Researcher: The target is a YCII-related domain-containing protein from an unclassified Peniophora, possibly just one domain of it.

Target sequence: MSAGAANLTSATTPSVKHKFVVWAPDQVDALTRRLSVREAHLKGAGQLKEKGILLYGGATLTPESIAAIQPSEKKMTGSMLLYEAESIDVIREIIEKDVYYVNNVWDTGKIVIAPFVGAMPWPAN

Starting design, an 84-residue minibinder: GERERERERERKELKFIRKMLKIMLKEAKKKKDKKFIKKFKKLLKNIKKVSLEGFAIELDKMYFKYGNDDLLKAYKKLFKKILE

Predicted starting complex, target first:
Amino acid sequence: MSAGAANLTSATTPSVKHKFVVWAPDQVDALTRRLSVREAHLKGAGQLKEKGILLYGGATLTPESIAAIQPSEKKMTGSMLLYEAESIDVIREIIEKDVYYVNNVWDTGKIVIAPFVGAMPWPAN
Amino acid sequence: GERERERERERKELKFIRKMLKIMLKEAKKKKDKKFIKKFKKLLKNIKKVSLEGFAIELDKMYFKYGNDDLLKAYKKLFKKILE
């Protein structure tokens, strides 16, 4: 029974997970700081994606960016991220440890974190 | 003066973007990713109109599709040079 009991314990059902949306506007004049630390940010986000914690993410843009004919006319305004975790406290910890948070790339007083329930399948892109 | 320094920084930024896009294009060709190949060729053709933000968006997309840490290493090394 020992091997089966150990395997059953280690293979127990996963904890209940919830989705969370994060909208993190950038601080004014944040672009240079964002670009300076983005390697670390992207690496951390990649690790969270591999763990299944970060489900989706990207940069928000100015409205003028979507009307731009040239790719070079796009302007970043912040981040939008979708996470899956056991609790909002896990998400807050992730966000507060992000290099964009620590280096004031994000405007930390404006960050929105909210539980999220999807109404439709996730779009393919 | 200050205008000369700003123009020099813009030249350094352009050189950085060009080098990164060439690396990204080589990787896209290796992966046979027709969409990225088309995109990066277009950006290189119009390099003087590519901003750091427009470039950064494309790096993010490629990194999260393929996870190539060598792209991030190249980014870090080359970006550091424009701060000098």
């Amino acid at each position: 029974m020992s091997a089966g009991a150990a395997n059953l314990t280690s293979a127990t059902t996963p904890s209940v997970k919830h989705k969370f949306v994060v909208w993190a506007p950038d601080q004014v004049d944040a672009l240079t700081r964002r670009l300076s630390v983005r390697e670390a940010h992207l690496k951390g986000a990649g690790q969270l994606k591999e763990k299944g914690i970060l489900l989706y993410g990207g940069a928000t843009l100015t409205p003028e960016s979507i009307a731009a004919i040239q790719p070079s006319e796009k302007k970043m305004t912040g981040s939008m991220l979708l996470y899956e975790a056991e609790s909002i406290d896990v998400i807050r910890e992730i966000i507060e440890k992000d290099v964009y948070y620590v280096n004031n790339v994000w405007d930390t007083g404006k960050i929105v974190i909210a539980p999220f329930v999807g109404a439709m399948p996730w779009p393919a892109n | 003066g200050e205008r000369e320094r700003e123009r020099e920084r813009e030249r350094k930024e352009l050189k950085f973007i060009r080098k990164m896009l060439k690396i990204m294009l080589k990787e896209a060709k290796k992966k046979k990713d027709k969409k990225f190949i088309k995109k990066f060729k277009k950006l290189l053709k119009n390099i003087k109109k590519v901003s750091l933000e427009g470039f950064a968006i494309e790096l993010d997309k490629m990194y999260f599709k393929y996870g190539n840490d060598d792209l991030l290493k190249a980014y870090k090394k080359l970006f550091k040079k424009i701060l000098e």

How does it sit?

Modeller: These structures and outcomes are all computed, with no laboratory measurement behind them. The binder lays its third and fourth helices along a helical stretch of the target. Binder L52 and F79 meet target L35, while binder Y63, F64 and L72 gather around target L42. Target R38 forms a salt bridge with binder D60 and lies against binder Y75. Nearby, binder K49, S51, E53 and I57 engage the target segment from S72 to M76.

Researcher: Binder F64, in helix 3, rests on target L42 and A45. Does F64M make the predicted association less stable?

Modeller: No, predicted stability is about the same, so the starting design remains the incumbent. Methionine keeps both contacts and adds a backbone hydrogen bond with target K49. A flexible hydrophobic chain can apparently replace the ring in this setting.

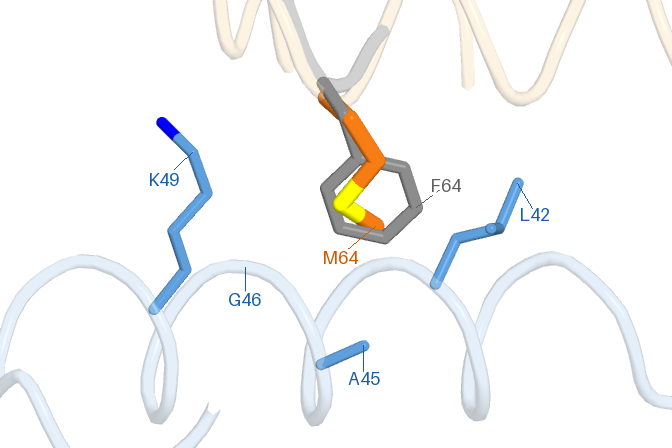
F64M near target L42, A45, G46 and K49, with the old side chain gray, the new one orange and the target's residues blue. Only one of the repeated predictions is pictured each time, with dashes for its possible hydrogen bonds; some don't hold up in repeat predictions, and the text doesn't count them.

Researcher: Binder K49, in a loop, makes a backbone hydrogen bond with target S72, and binder L72, in helix 4, touches target E39, L42 and K43. How would you classify K49M+L72M for affinity?

Modeller: Affinity-reducing, by prediction. The mutant cannot be placed reliably, so its contacts are unknown. Methionine may fit less snugly than leucine beside target L42, but either substitution could be responsible.

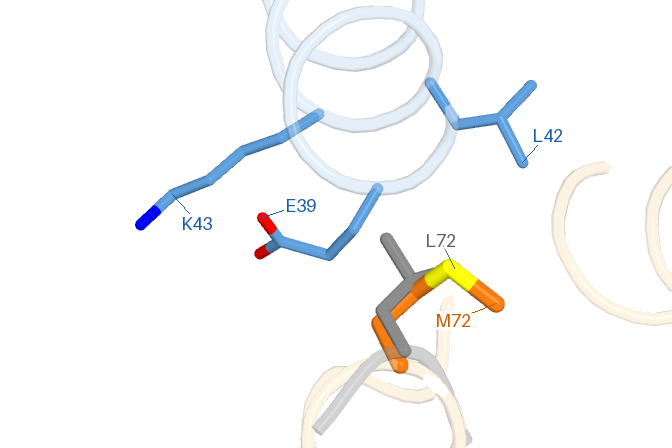
L72M with target E39, L42 and K43.

Researcher: Binder F64 and L72 both touch target L42. Is F64Q+L72N expected to be a poorer binder than the incumbent?

Modeller: Yes, far poorer, with no dependable binding geometry. Both substitutions put polar amides where hydrocarbon covered a target leucine. Burying amides without hydrogen-bond partners is costly, a likely explanation, though their shares cannot be separated.

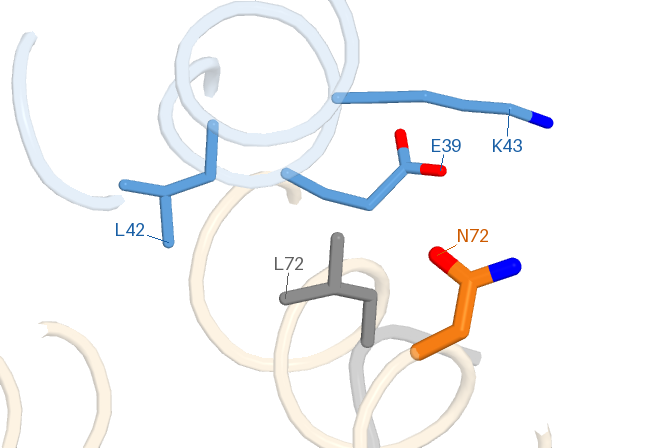
L72N laid onto the earlier design's pose, with target E39, L42 and K43.

Researcher: In helix 3, binder E53 touches target L31, K75 and M76 and hydrogen-bonds to the M76 backbone, while binder L59 only grazes target R38. Would E53R+L59K be a stronger or weaker candidate?

Modeller: Much weaker, the prediction suggests, and its placement is uncertain. The substitutions add positive charge near target K75 and R38, and arginine cannot accept a hydrogen bond as glutamate does. Repulsion and a lost bond are both plausible.

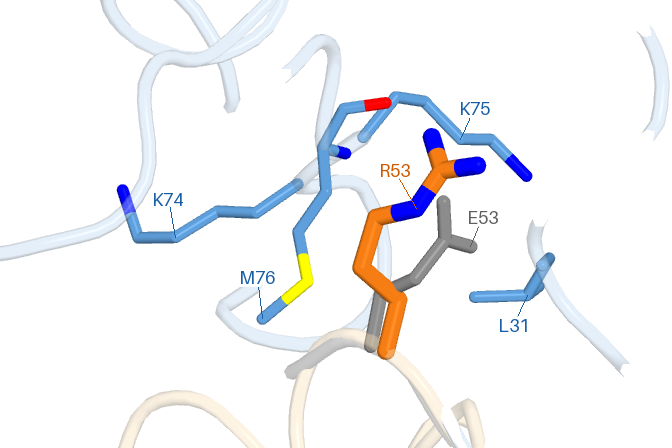
E53R laid onto the earlier design's pose, with target L31, K74, K75 and M76.

Researcher: Does L72R alone, replacing the binder leucine against target E39, L42 and K43, destabilize the modelled association?

Modeller: Yes, it becomes far less stable, and no trustworthy arrangement emerges. Arginine might seem a partner for target E39, but it also brings a long, charged group toward L42 and K43. I infer that leucine's compact nonpolar surface matters more than a possible salt bridge.

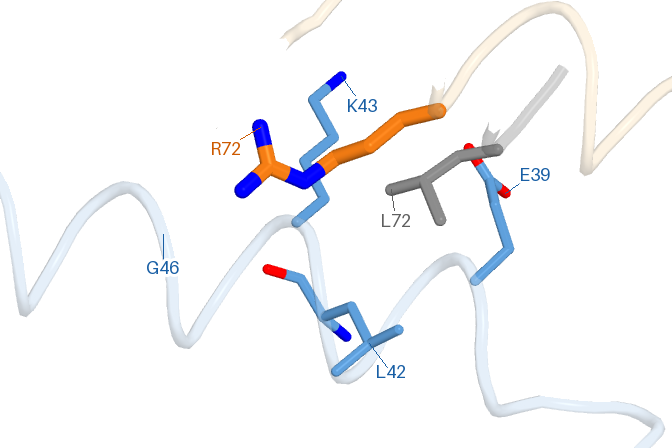
L72R with target E39, L42, K43 and G46.

Researcher: K49S+L72F changes the binder lysine bonded through the backbone to target S72, and the leucine beside target L42. Is it affinity-enhancing, affinity-reducing or neutral?

Modeller: It is predicted to reduce affinity, and the docking is unresolved. Phenylalanine is hydrophobic but bulkier than leucine, so shape may matter alongside polarity. The loop substitution could also contribute.

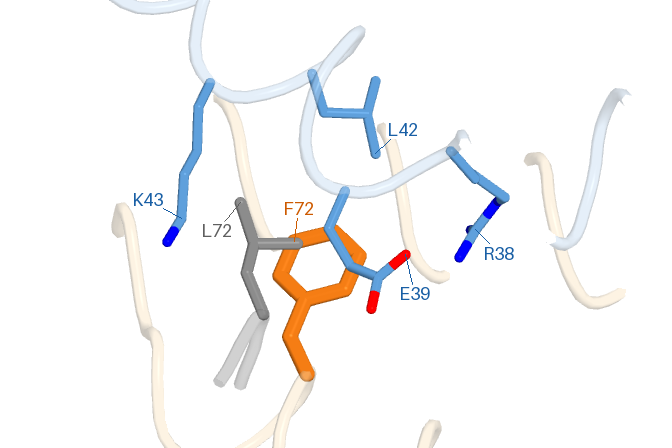
L72F with target R38, E39, L42 and K43.

Researcher: Binder L59 brushes target R38, and binder K76, in helix 4, leans on target E39. Is L59F+K76A a poorer binder than the incumbent?

Modeller: No, it is predicted to be equivalent, and is not kept. F59 reaches target L42, and A76 still touches E39. Either both substitutions matter little here, or better packing offsets the loss of lysine's charge near the glutamate.

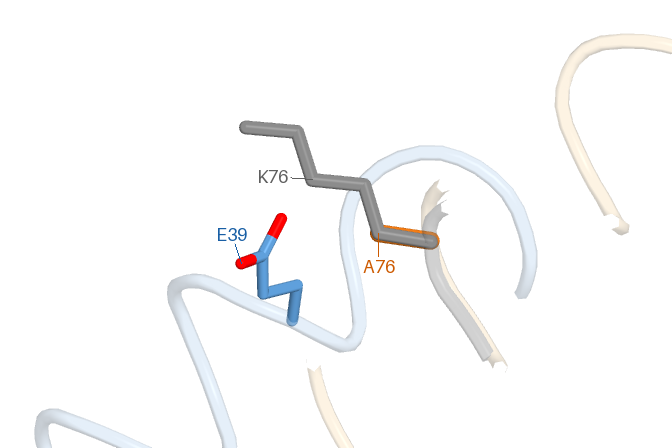
K76A with target E39.

Researcher: Binder G67, in the loop between helices 3 and 4, has no consistent contact with the target. Would G67L be a stronger or weaker candidate?

Modeller: Stronger, by prediction, and it becomes the incumbent. The leucine rests against target E50. Glutamate has a nonpolar stem before its charged tip, so leucine probably extends the interface where glycine had no side chain to offer.

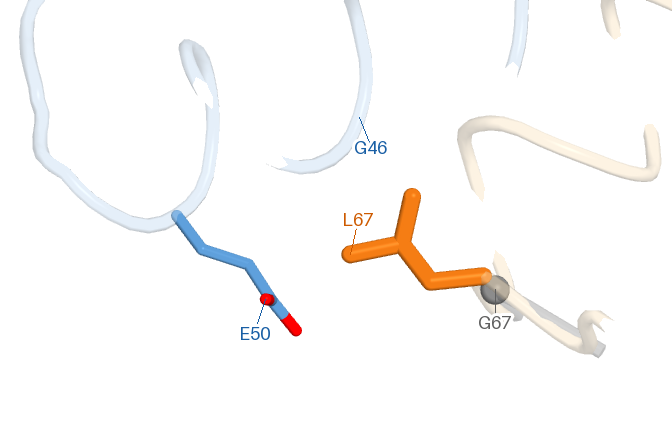
G67L with target G46 and E50.

Researcher: Binder D60 forms the salt bridge with target R38, and binder F79, in helix 4, covers target L35 and S36. Does D60K+F79L make the association less stable?

Modeller: Yes, far less stable in the prediction, which offers no reliable placement. Lysine would face R38 with a like charge, making it the natural suspect. The smaller side chain at binder position 79 may cost something too.

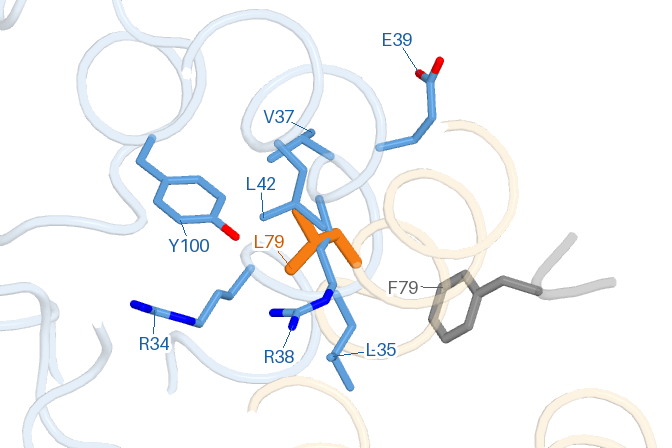
F79L laid onto the earlier design's pose, with target R34, L35, V37, R38, E39, L42 and Y100.

Researcher: Binder L14, in helix 1, makes no lasting target contact. How would you classify L14K?

Modeller: Neutral for predicted affinity, so the incumbent stays. The lysine also remains clear of the target, which probably explains the indifference.

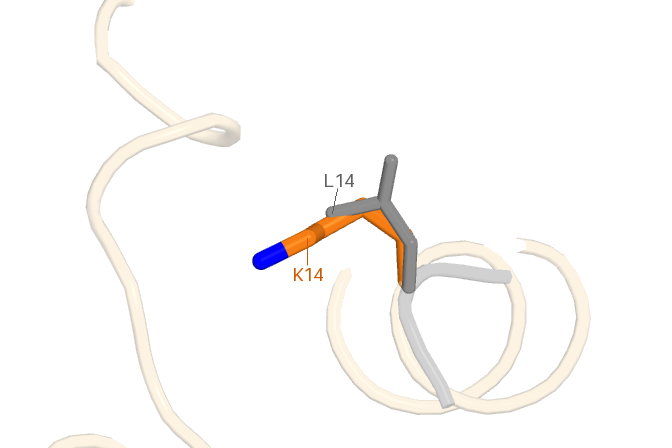
L14K, with no target residue close enough to be drawn.

Researcher: In helix 3, binder L52 sits against target L35, and binder L59 lies at the fringe of target R38. Is L52V+L59Q a poorer binder than the incumbent?

Modeller: Yes, it is predicted to be far poorer, with no credible docking to inspect. Valine is shorter and less comfortable in a helix, so it may lose hold of L35. Glutamine removes hydrophobic surface that could support the binder's own fold. Either might account for the drop.

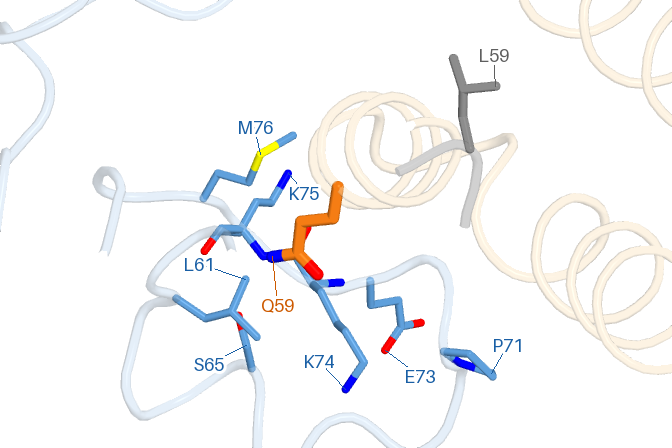
L59Q laid onto the earlier design's pose, with target L61, S65, P71, E73, K74, K75 and M76.

Researcher: In the incumbent, binder F64 touches target L42 and A45, and binder L72 touches L42 and K43. Would F64L+L72I be a stronger or weaker candidate?

Modeller: Much weaker, it seems from the prediction, and the binder's position is unsettled. Both replacements are hydrophobic, but leucine has less reach than phenylalanine, and isoleucine branches closer to the backbone than leucine. This suggests that the patch around target L42 is particular about shape.

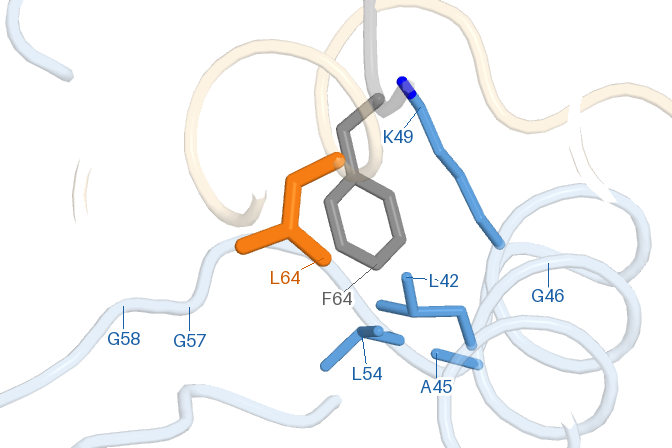
F64L with target L42, A45, G46, K49, L54, G57 and G58.

Researcher: Binder S51, in a loop, touches target S72 and hydrogen-bonds to its backbone, while binder F79 lies on target L35 and S36. Does S51Y+F79W destabilize the association?

Modeller: Yes, the computed association is less stable. Y51 still touches S72 but loses the hydrogen bond. W79 keeps both contacts and gains a hydrogen bond to S36. That gain evidently falls short, perhaps because of the lost bond or the added bulk at either site.

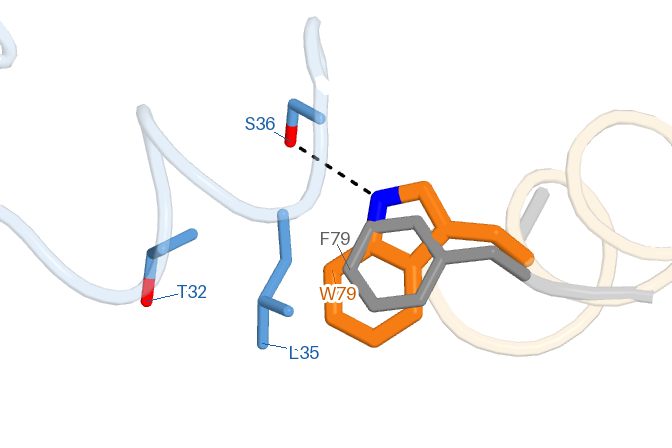
F79W with target T32, L35 and S36.

Researcher: Binder G54, in helix 3, scarcely reaches target P71, and binder F79 still covers target L35 and S36. How would you classify G54S+F79I?

Modeller: Affinity-enhancing, by prediction, and it is the new incumbent. S54 settles against P71, whereas I79 only skims L35. Binder L59 now meets target L42 and binder L83 meets target S36, while binder K49 and S51 lose their hydrogen bonds with target S72. Serine may fill a small gap, or the smaller isoleucine may let the helices resettle. Neither can take the credit alone.

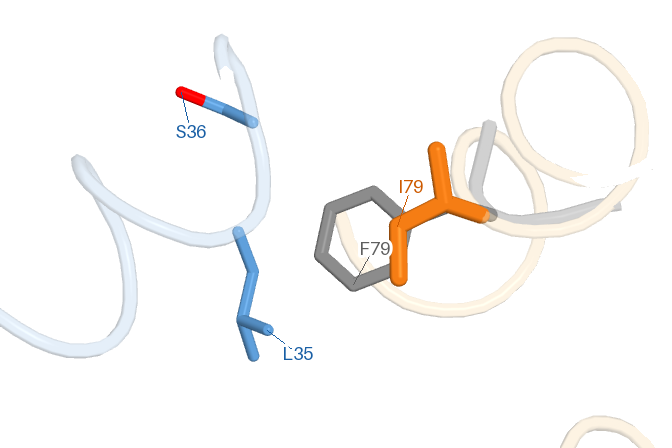
F79I with target L35 and S36.

Researcher: With binder L59 now on target L42 and binder I79 just brushing target L35, is L59F+I79Y a poorer binder than the incumbent?

Modeller: No, it is predicted to be better, and it takes over. F59 holds the L42 contact, and Y79 restores coverage of L35 and S36. Binder D60 also reaches L42, while binder L83 leaves S36. The rings plausibly cover both target leucines more fully, although L59F brought no net gain in its earlier pairing with K76A.

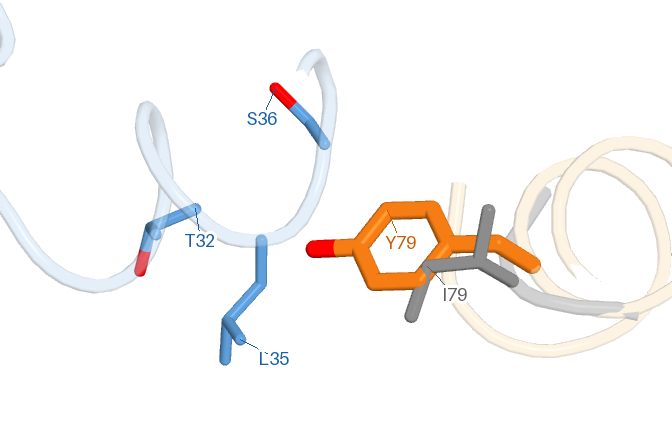
I79Y with target T32, L35 and S36.

Researcher: Binder L14 is still away from the target, and binder F64 rests on target L42 and A45. Would L14K+F64M be a stronger or weaker candidate?

Modeller: Weaker, according to the prediction, though each was neutral alone in earlier designs. K14 stays out of contact. M64 gives up L42, touching target A45 and K49 and making a backbone hydrogen bond with the latter. Binder E53 gains target K74 and binder L72 gains target E39, but binder K49 and S51 lose the incumbent's contacts with target Q70 and S72. Methionine may shift this revised interface unfavorably, though L14K could contribute through the fold.

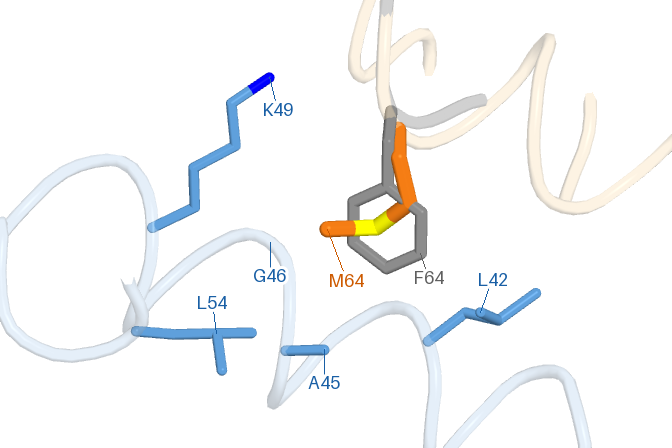
F64M with target L42, A45, G46, K49 and L54.

Researcher: Binder F59 lies against target L42, and binder K76 against target E39. Does F59L+K76A make the association less stable?

Modeller: Yes, far less stable in the model. L59 retreats to a glancing contact with target R38, and binder D60 also loses L42. A76 still touches E39. Thinner coverage of L42 is a likely cause. K76A was tolerated alongside F59 earlier, but its cost here is not isolated.

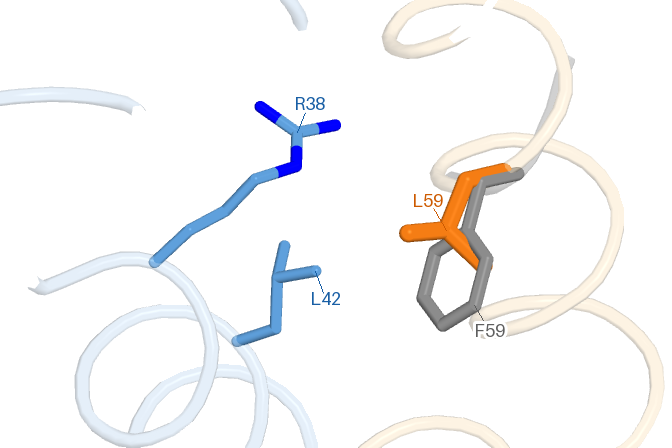
F59L with target R38 and L42.

Researcher: Which design comes out best overall?

Modeller: The incumbent, carrying G54S+L59F+G67L+F79Y relative to the start. It is predicted to bind far better than the starting design, with a confidently modelled interface.

Final sequence: GERERERERERKELKFIRKMLKIMLKEAKKKKDKKFIKKFKKLLKNIKKVSLESFAIEFDKMYFKYLNDDLLKAYKKLYKKILE

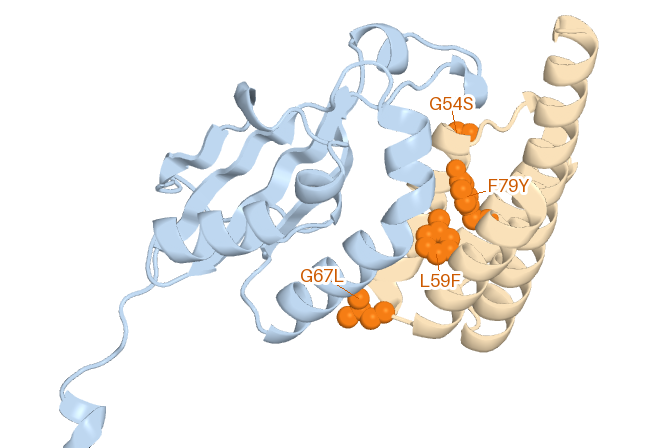
The whole final complex, with the target pale blue, the binder pale orange and the side chains that differ from the start as orange spheres.

Researcher: What does this target want from a binder?

Modeller: The predictions favor well-fitted hydrophobic cover for target L42, supplied by binder F59, Y63, F64 and L72, and for target L35, supplied by binder L52 and Y79. They favor acidic side chains facing the target's basic ones: binder D60 pairs with target R38, which binder Y75 also hydrogen-bonds, and binder E53 pairs with target K75 while bonding to the M76 backbone. At the edges, leucine at binder position 67 against target E50 helps on its own, and the best design has small serines at 51 and 54 against target S72 and P71.

The predictions argue against positive charge at binder positions 53 and 60, polar residues at 59 and 64, and a shorter side chain at 52, though all that evidence comes from paired substitutions. They also favor keeping binder L72: arginine alone is very damaging there, and every mutant that replaces the leucine fares worse, even with another hydrophobic residue.